# Shaping a minibinder against a TOBE domain

A proline, its rigid ring set in a strand of the target, lies at the centre of this binding site. The target is a TOBE domain-containing protein from Lactiplantibacillus pentosus, and the binder is a helical miniprotein of 65 residues.

Target sequence: MYQHPRNQFAARFMGPLNQIDDHTAVRPEHVHLVEQGADGPCYPGQILTSTFMGDHYDTLVQMADYQWHLKTALPYAPATITMTVDSSAILTY

Starting binder: MSLEEYANNPRSRANYIRNLVKLARFMMERGQSPREAVESIRRDLRIPESVAEEMLRAIEEEASQ

The predicted pose of the binder on its target:
């Protein structure tokens, strides 16, 4: 019944997914706004909205190729920002 | 990304600049000039002017074709 996520469709069935490239993605809770330097790869984007979800905000970010959802503790106004991802949390398929 | 990280990690700097240029091109597709897009990014992210100049060179080289 339940399948290990071996492709993009299976991974998306298991929950929301932020595409990094054709074969890698990351879950919203593993993407972080960079306030100070980070060691991992950094991704610029433009915050579009922050929507209250009860116990967190869904912060939507426009990037060149994709839109990303971030699980944030606070709302954010529209702005250009940079993000990093937990490299250990990158899903490959 | 901090200025120290730009200075200390050339691979991360190159990848980040590539991503900044992609974002600038996205903004240009939505009506901004190359200079407007790059300046908006530079101001918001507080990146060095040398990085912004590098972005503009990459954009202008493509536009000159």
């Amino acid at each position: 019944m339940y399948q290990h996520p071996r492709n993009q469709f299976a991974a998306r069935f298991m929950g929301p997914l932020n595409q990094i490239d054709d074969h890698t993605a990351v879950r919203p809770e593993h993407v972080h706004l960079v306030e100070q330097g980070a060691d991992g790869p950094c991704y610029p984007g433009q915050i579009l909205t922050s929507t209250f979800m009860g116990d967190h905000y869904d912060t939507l970010v426009q990037m060149a190729d994709y839109q990303w959802h971030l699980k944030t503790a606070l709302p954010y106004a529209p702005a250009t920002i940079t993000m990093t991802v937990d490299s250990s949390a990158i899903l490959t398929y | 990304m901090s200025l120290e990280e730009y200075a200390n990690n050339p691979r991360s700097r190159a990848n980040y600049i590539r991503n900044l240029v992609k974002l600038a091109r996205f903004m240009m597709e939505r009506g901004q000039s190359p200079r407007e897009a790059v300046e908006s990014i530079r101001r918001d992210l507080r990146i060095p002017e040398s990085v912004a100049e590098e972005m503009l060179r990459a954009i202008e080289e493509e536009a000159s074709q």

The binder's first helix initially crosses that proline, Pro44, while its second meets the target's Thr80 and Ile81. All structures and binding effects described here are computed, and none is measured. Each round alters the running best and is judged against it.

Round 1. E5D and K22E alter binder Glu5, which has no lasting contact, and Lys22, which rests on target Ala64 and forms a salt bridge with Asp65. The pair is predicted to weaken binding. Glu22 only grazes Ala64, and Asp5 finds no partner. The likely cost is an acid facing Asp65 in place of a complementary charge.

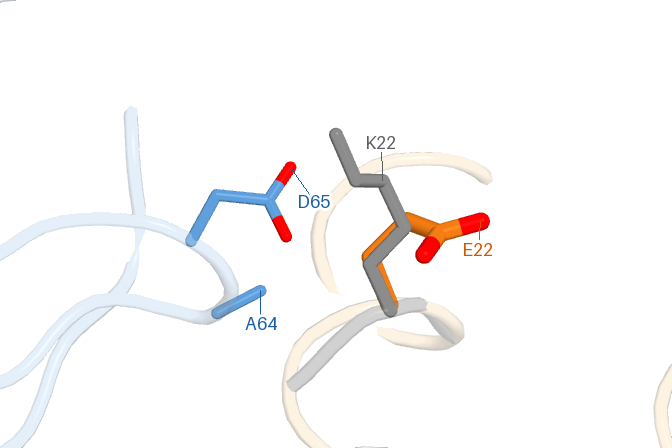
K22E beside target Ala64 and Asp65, with the old side chain gray, the new one orange and target residues blue. The close-ups each come from a single predicted structure, whose polar contacts are dashed; the description keeps to bonds found in a majority of the models.

Round 2. Y16R, N19I and F26Y all fall in the first helix. Tyr16 covers target Cys42 and Pro44 and hydrogen-bonds to Thr82, Asn19 touches Pro44 and bonds to the Cys42 backbone, and Phe26 lies against Gln62 and Ala64. The calculation strongly disfavors the set. No reliable pose emerges, so the cause cannot be located.

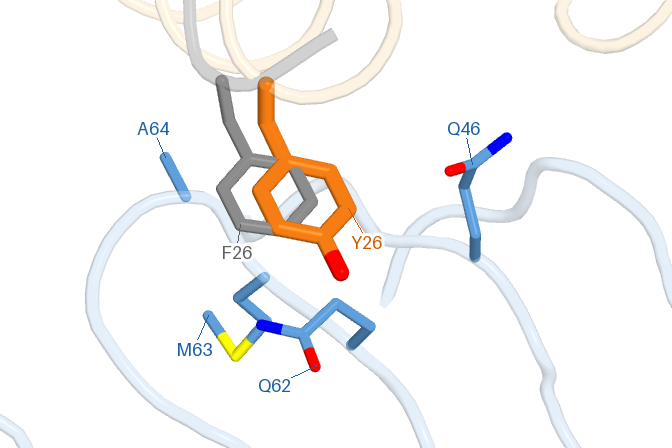
F26Y near target Gln46, Gln62 and Ala64.

Round 3. E5N, Y16D and F26Y replace the free loop glutamate and the rings over target Pro44 and Gln62. Predicted binding is about unchanged. Asn5 bonds to target Asp39, Asp16 bonds to the Cys42 backbone, and Tyr26 keeps the old packing. The new polar contacts may offset the loss of Tyr16.

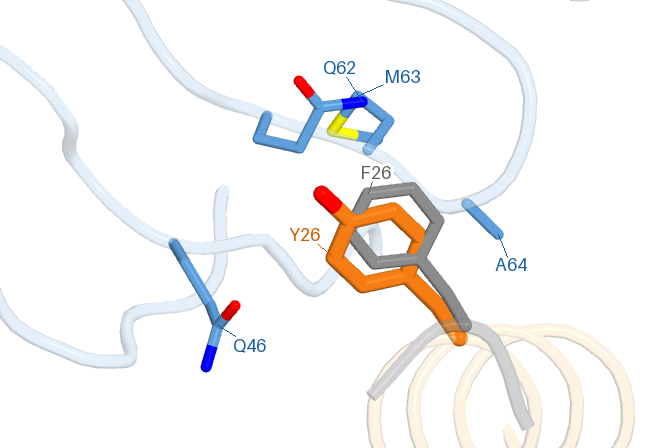
F26Y with target Gln62, Met63 and Ala64.

Round 4. E5A accompanies L45N, which replaces a second-helix leucine lying on target Thr80 and Ile81. The changes are predicted to be harmless, without benefit. Asn45 retains Ile81 and hydrogen-bonds to the side chain and backbone of Thr82, apparently an even trade for the leucine's packing.

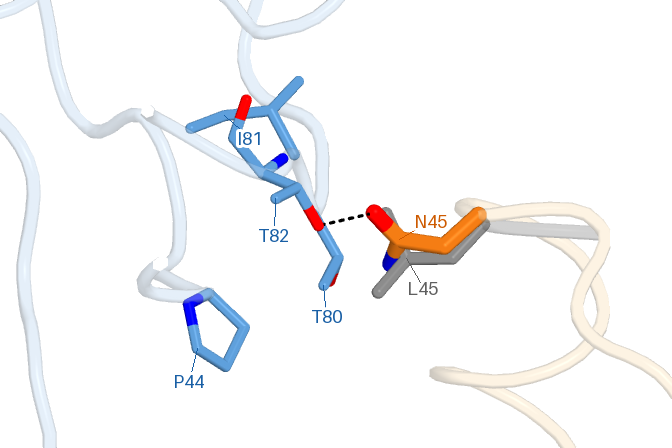
L45N beside target Thr80, Ile81 and Thr82.

Round 5. S2L and Y16Q change Ser2, which brushes target Gly37, and the tyrosine over Cys42, Pro44 and Thr82. The calculation has no clear preference, so the starting design stays. The binder shifts, and Gln16 and Ser12 bond to the target loop's backbone around Gly40, perhaps compensating for the missing ring.

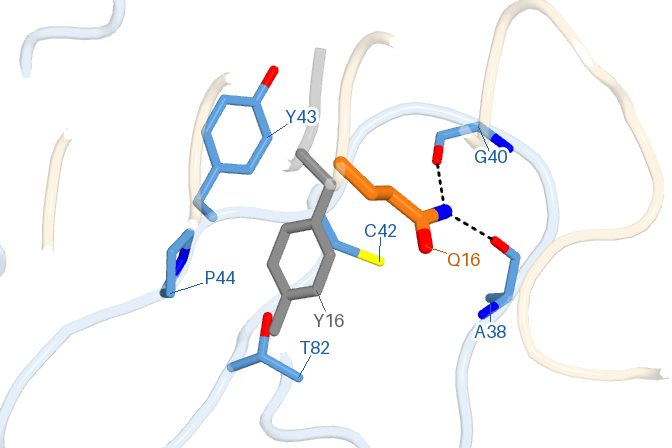
Y16Q among target Ala38, Gly40, Cys42 and Thr82.

Round 6. S12D and L20I alter Ser12, which has no steady partner, and Leu20, which sits on target Pro44. The pair is predicted to strengthen binding and is carried forward. Ile20 still meets Pro44 and Asp12 only skims Gly40, so the contacts leave the gain unexplained.

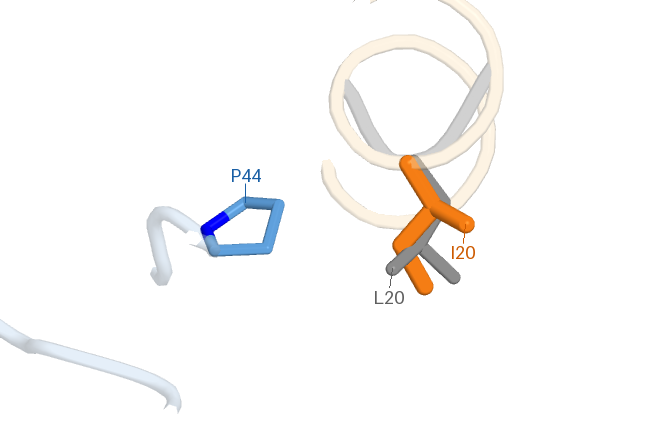
L20I next to target Pro44.

Round 7. N8K and N15F replace Asn8, hydrogen-bonded to target Asp39, and the unengaged Asn15. Strongly favored by the calculation, this variant becomes the running best. Phe15 lies against target Pro41 and Tyr43, Lys8 has no steady contact, and binder Asp12 gains a bond to the Gly40 backbone. Burying a ring against proline and tyrosine is the likeliest benefit, although neither change is tested alone.

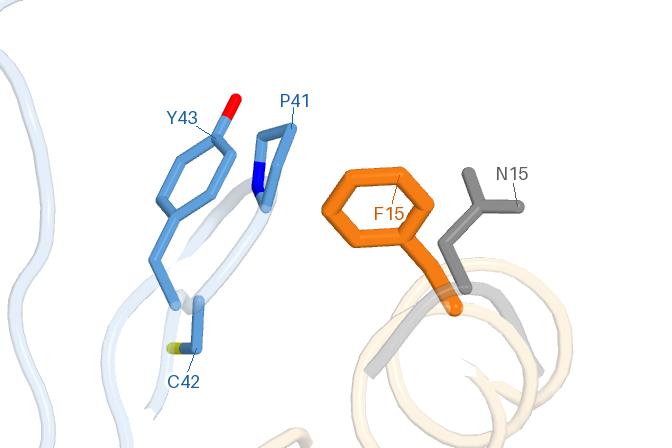
N15F beside target Pro41, Cys42 and Tyr43.

Round 8. F26W and L45N change the phenylalanine on target Gln62 and Ala64 and the leucine on Thr80 and Ile81. Together they are predicted to destabilize the complex severely. The binder cannot be placed with confidence. Since L45N was tolerated earlier, suspicion falls on the tryptophan, the combination or the new background.

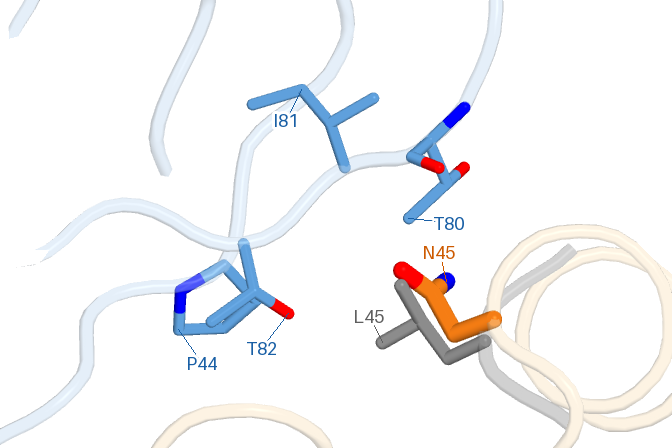
L45N, laid onto the earlier design's pose, near target Thr80, Ile81 and Thr82.

Round 9. E4G removes a loop side chain with no stable contact, while F26W again enlarges the ring on target Gln62 and Ala64. The predicted effect is neutral, and the running best stands. Trp26 keeps both partners, so tryptophan alone seems unlikely to explain the previous round.

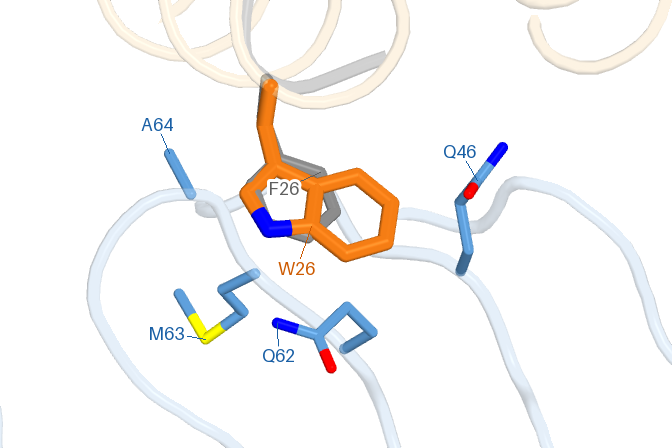
F26W near target Gln46, Gln62 and Ala64.

Round 10. F15W enlarges the ring on target Pro41 and Tyr43, and F26A removes the one on Gln62 and Ala64. Binding is predicted to weaken sharply. Trp15 loses Tyr43 and merely grazes Pro41 and Cys42, while Ala26 reaches its old neighbors with a much smaller side chain. Poorer burial at either position could be responsible.

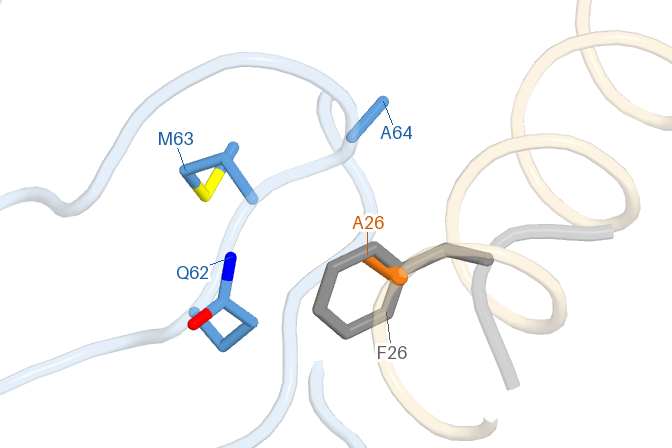
F26A beside target Gln62, Met63 and Ala64.

Round 11. N19L, F26I and L45F alter the residues touching, respectively, target Pro44, Gln62 with Ala64, and Thr80 with Ile81. The set is predicted to be very harmful. With no dependable pose, the effects of these hydrophobic replacements cannot be separated.

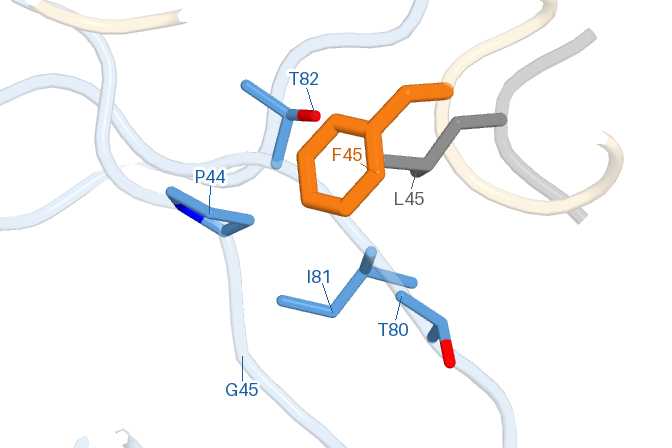
L45F, laid onto the earlier design's pose, near target Pro44, Thr80 and Ile81.

Round 12. Y16F strips the hydroxyl from the tyrosine bonded to target Thr82, and N19Y enlarges its neighbor on Pro44. The calculation heavily disfavors the pair. In a shifted pose, Tyr19 bonds to the Pro44 backbone and reaches Ala64, but Phe16 loses steady contact and binder Asp12 leaves Gly40. The added bulk may displace the helix.

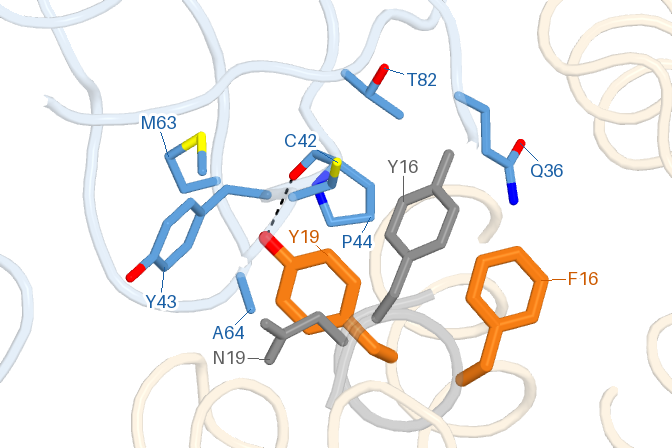
N19Y and Y16F among target Cys42, Pro44, Ala64 and Thr82.

Round 13. K22Q, F26Y and L45R replace the lysine paired with target Asp65, the ring on Gln62 and Ala64, and the leucine on Thr80 and Ile81. A large destabilization is predicted, with no trustworthy pose. Glutamine cannot keep the salt bridge, which may contribute.

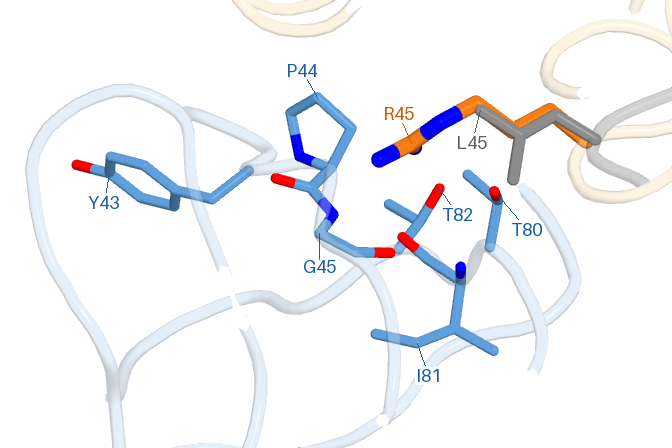
L45R, laid onto the earlier design's pose, near target Thr80, Ile81 and Thr82.

Round 14. E5A, I20S and L45N change Glu5, whose backbone now bonds to that of target Gly37, Ile20 on Pro44, and Leu45 on Thr80 and Ile81. The trio is predicted to be helpful and is kept. Asn45 hydrogen-bonds to target Thr80 and Thr82, and binder Ser40 and Asp44 gain bonds to Thr80. Ala5 pairs backbones with target Ala38, while Ser20 scarcely reaches Pro44. Because L45N brought no gain before, the smaller residue 20 may be what lets this polar network settle against the threonines.

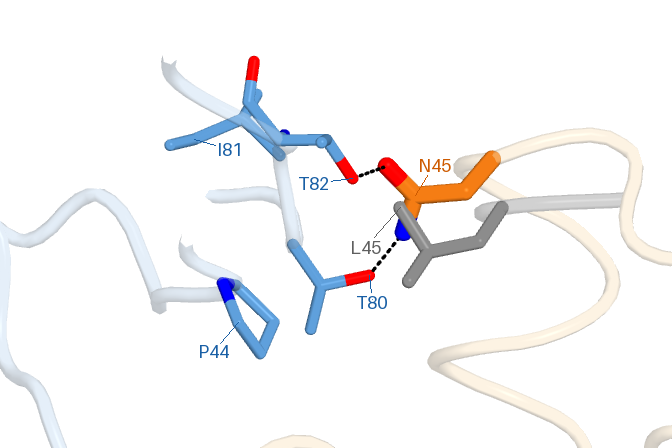
L45N with target Pro44, Thr80, Ile81 and Thr82.

Round 15. A7P, F26W and M27F alter the uninvolved Ala7, Phe26 on target Gln62, and Met27, which brushes Gln46 and Thr80. They are predicted to weaken binding greatly. Pro7 meets target Cys42 and both new rings reach Gln46, but binder Ala5 loses its backbone bond and Tyr6 leaves Val34 and Cys42. The added packing may not repay a disturbed loop.

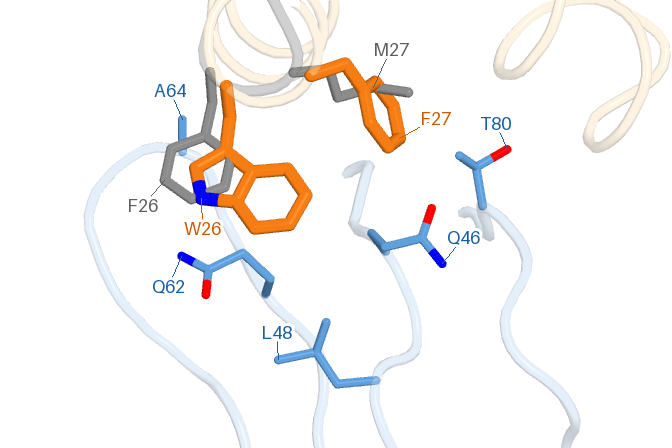
F26W and M27F near target Gln46, Gln62 and Thr80.

Round 16. N9S, S20A and N45L replace the contact-free Asn9, Ser20 at the edge of target Pro44, and the asparagine bonded to Thr80 and Thr82. The calculation strongly disfavors them. Leu45 packs against Thr80 and Ile81 without those bonds, and binder Ser40 and Ile41 lose Thr80. As contacts at 9 and 20 are unchanged, the broken network is the probable cause.

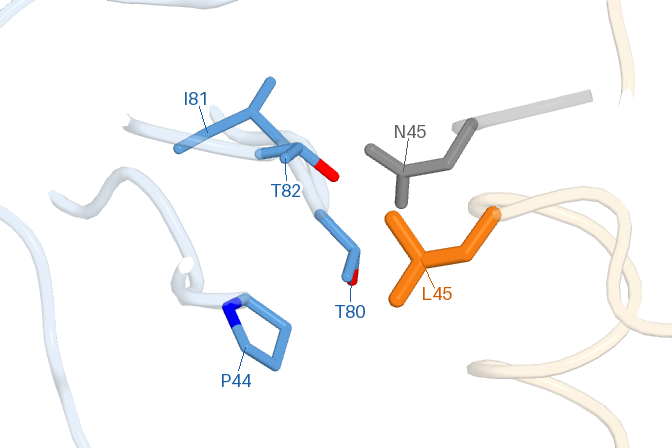
N45L beside target Thr80, Ile81 and Thr82.

Round 17. F26W and S40T change the ring on target Gln62 and the serine whose backbone bonds to Thr80. The complex is predicted to be much less stable. Thr40 hardly reaches Thr80, Trp26 adds Gln46, and the binder's loop loses contacts with Val34, Ala38 and Thr82. Either larger side chain could upset the fit.

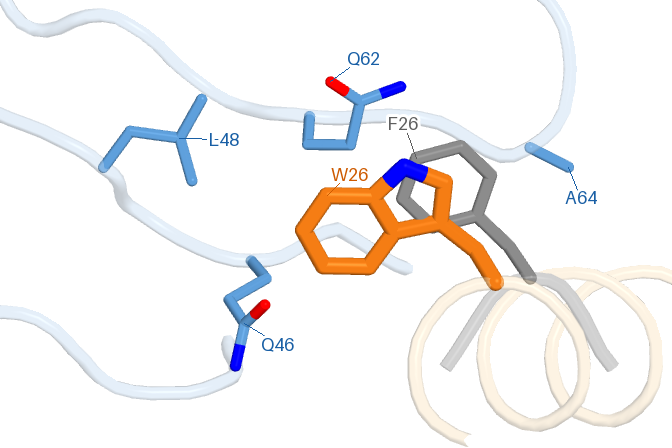
F26W among target Gln46, Leu48 and Gln62.

Round 18. Y16K, S20A and N45M alter the tyrosine spanning target Cys42, Pro44 and Thr82, the serine near Pro44, and the asparagine bridging Thr80 and Thr82. The combination is predicted to be highly harmful and yields no credible pose. Removing both hydrogen-bond partners of Thr82 is a plausible reason.

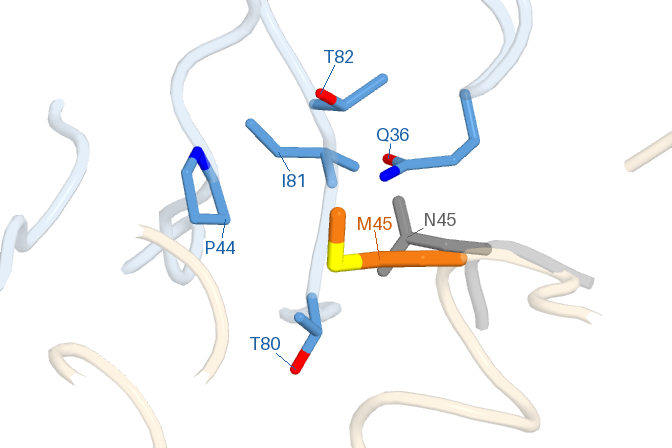
N45M near target Thr80, Ile81 and Thr82.

Round 19. E4G and F26W return, with Glu4 now grazing target Gly37 and Phe26 resting on Gln62. This time the pair is predicted to weaken binding. Trp26 adds Gln46 while binder Tyr6 loses Val34, as in rounds 15 and 17, suggesting that this background accommodates tryptophan less readily than that of round 9.

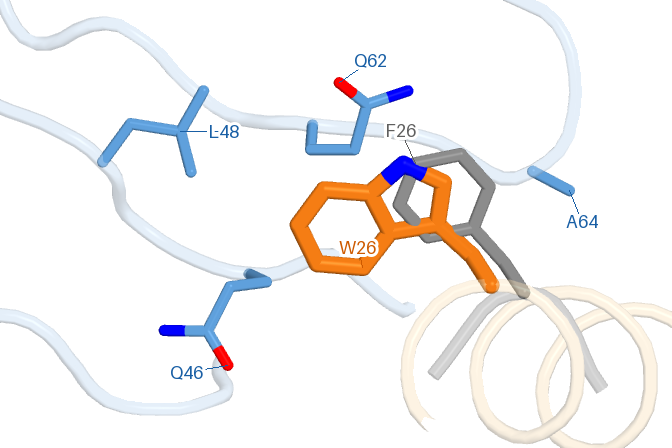
F26W with target Gln46, Gln62 and Ala64.

The best design overall comes from round 14. It carries E5A, N8K, S12D, N15F, L20S and L45N, has a confidently modelled interface, and is strongly favored over the start by the calculation.

Final binder: MSLEAYAKNPRDRAFYIRNSVKLARFMMERGQSPREAVESIRRDNRIPESVAEEMLRAIEEEASQ

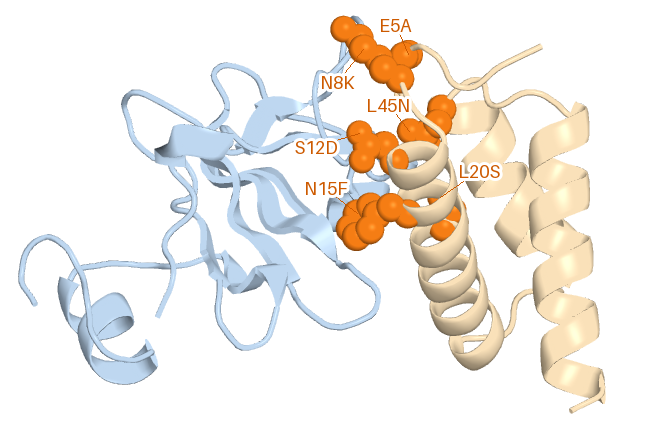
The final complex, with the target pale blue, the binder pale orange and side chains that differ from the start as orange spheres.

The predictions favor a binder that covers the target's prolines with nonpolar surface and meets its threonines with hydrogen bonds. In the first helix, this means phenylalanine at 15 against target Pro41 and Tyr43, with Tyr16, Asn19 and Leu23 around Pro44, although aspartate and glutamine at 16 are tolerated in early variants. A positive charge at 22 suits target Asp65, and phenylalanine at 26 suits Gln62. In the second helix, Asp44, Asn45 and the Ser40 backbone bond to the strand carrying target Thr80 and Thr82, with Asn45 favored only in the company of Ser20 and Ala5. The binder's loop completes the final model, with Ala5 on the target's Ala38 backbone, Tyr6 on Val34 and Lys8 paired with Asp39.

The calculations disfavor variants that remove the charge at 22, put bulky or hydrophobic residues at 19, place tryptophan at 15, or dismantle the threonine network. They also disfavor those with aliphatic residues at 26, or tryptophan there once the network has formed. Because every round combines changes, each preference is best read as belonging to the background in which it appears.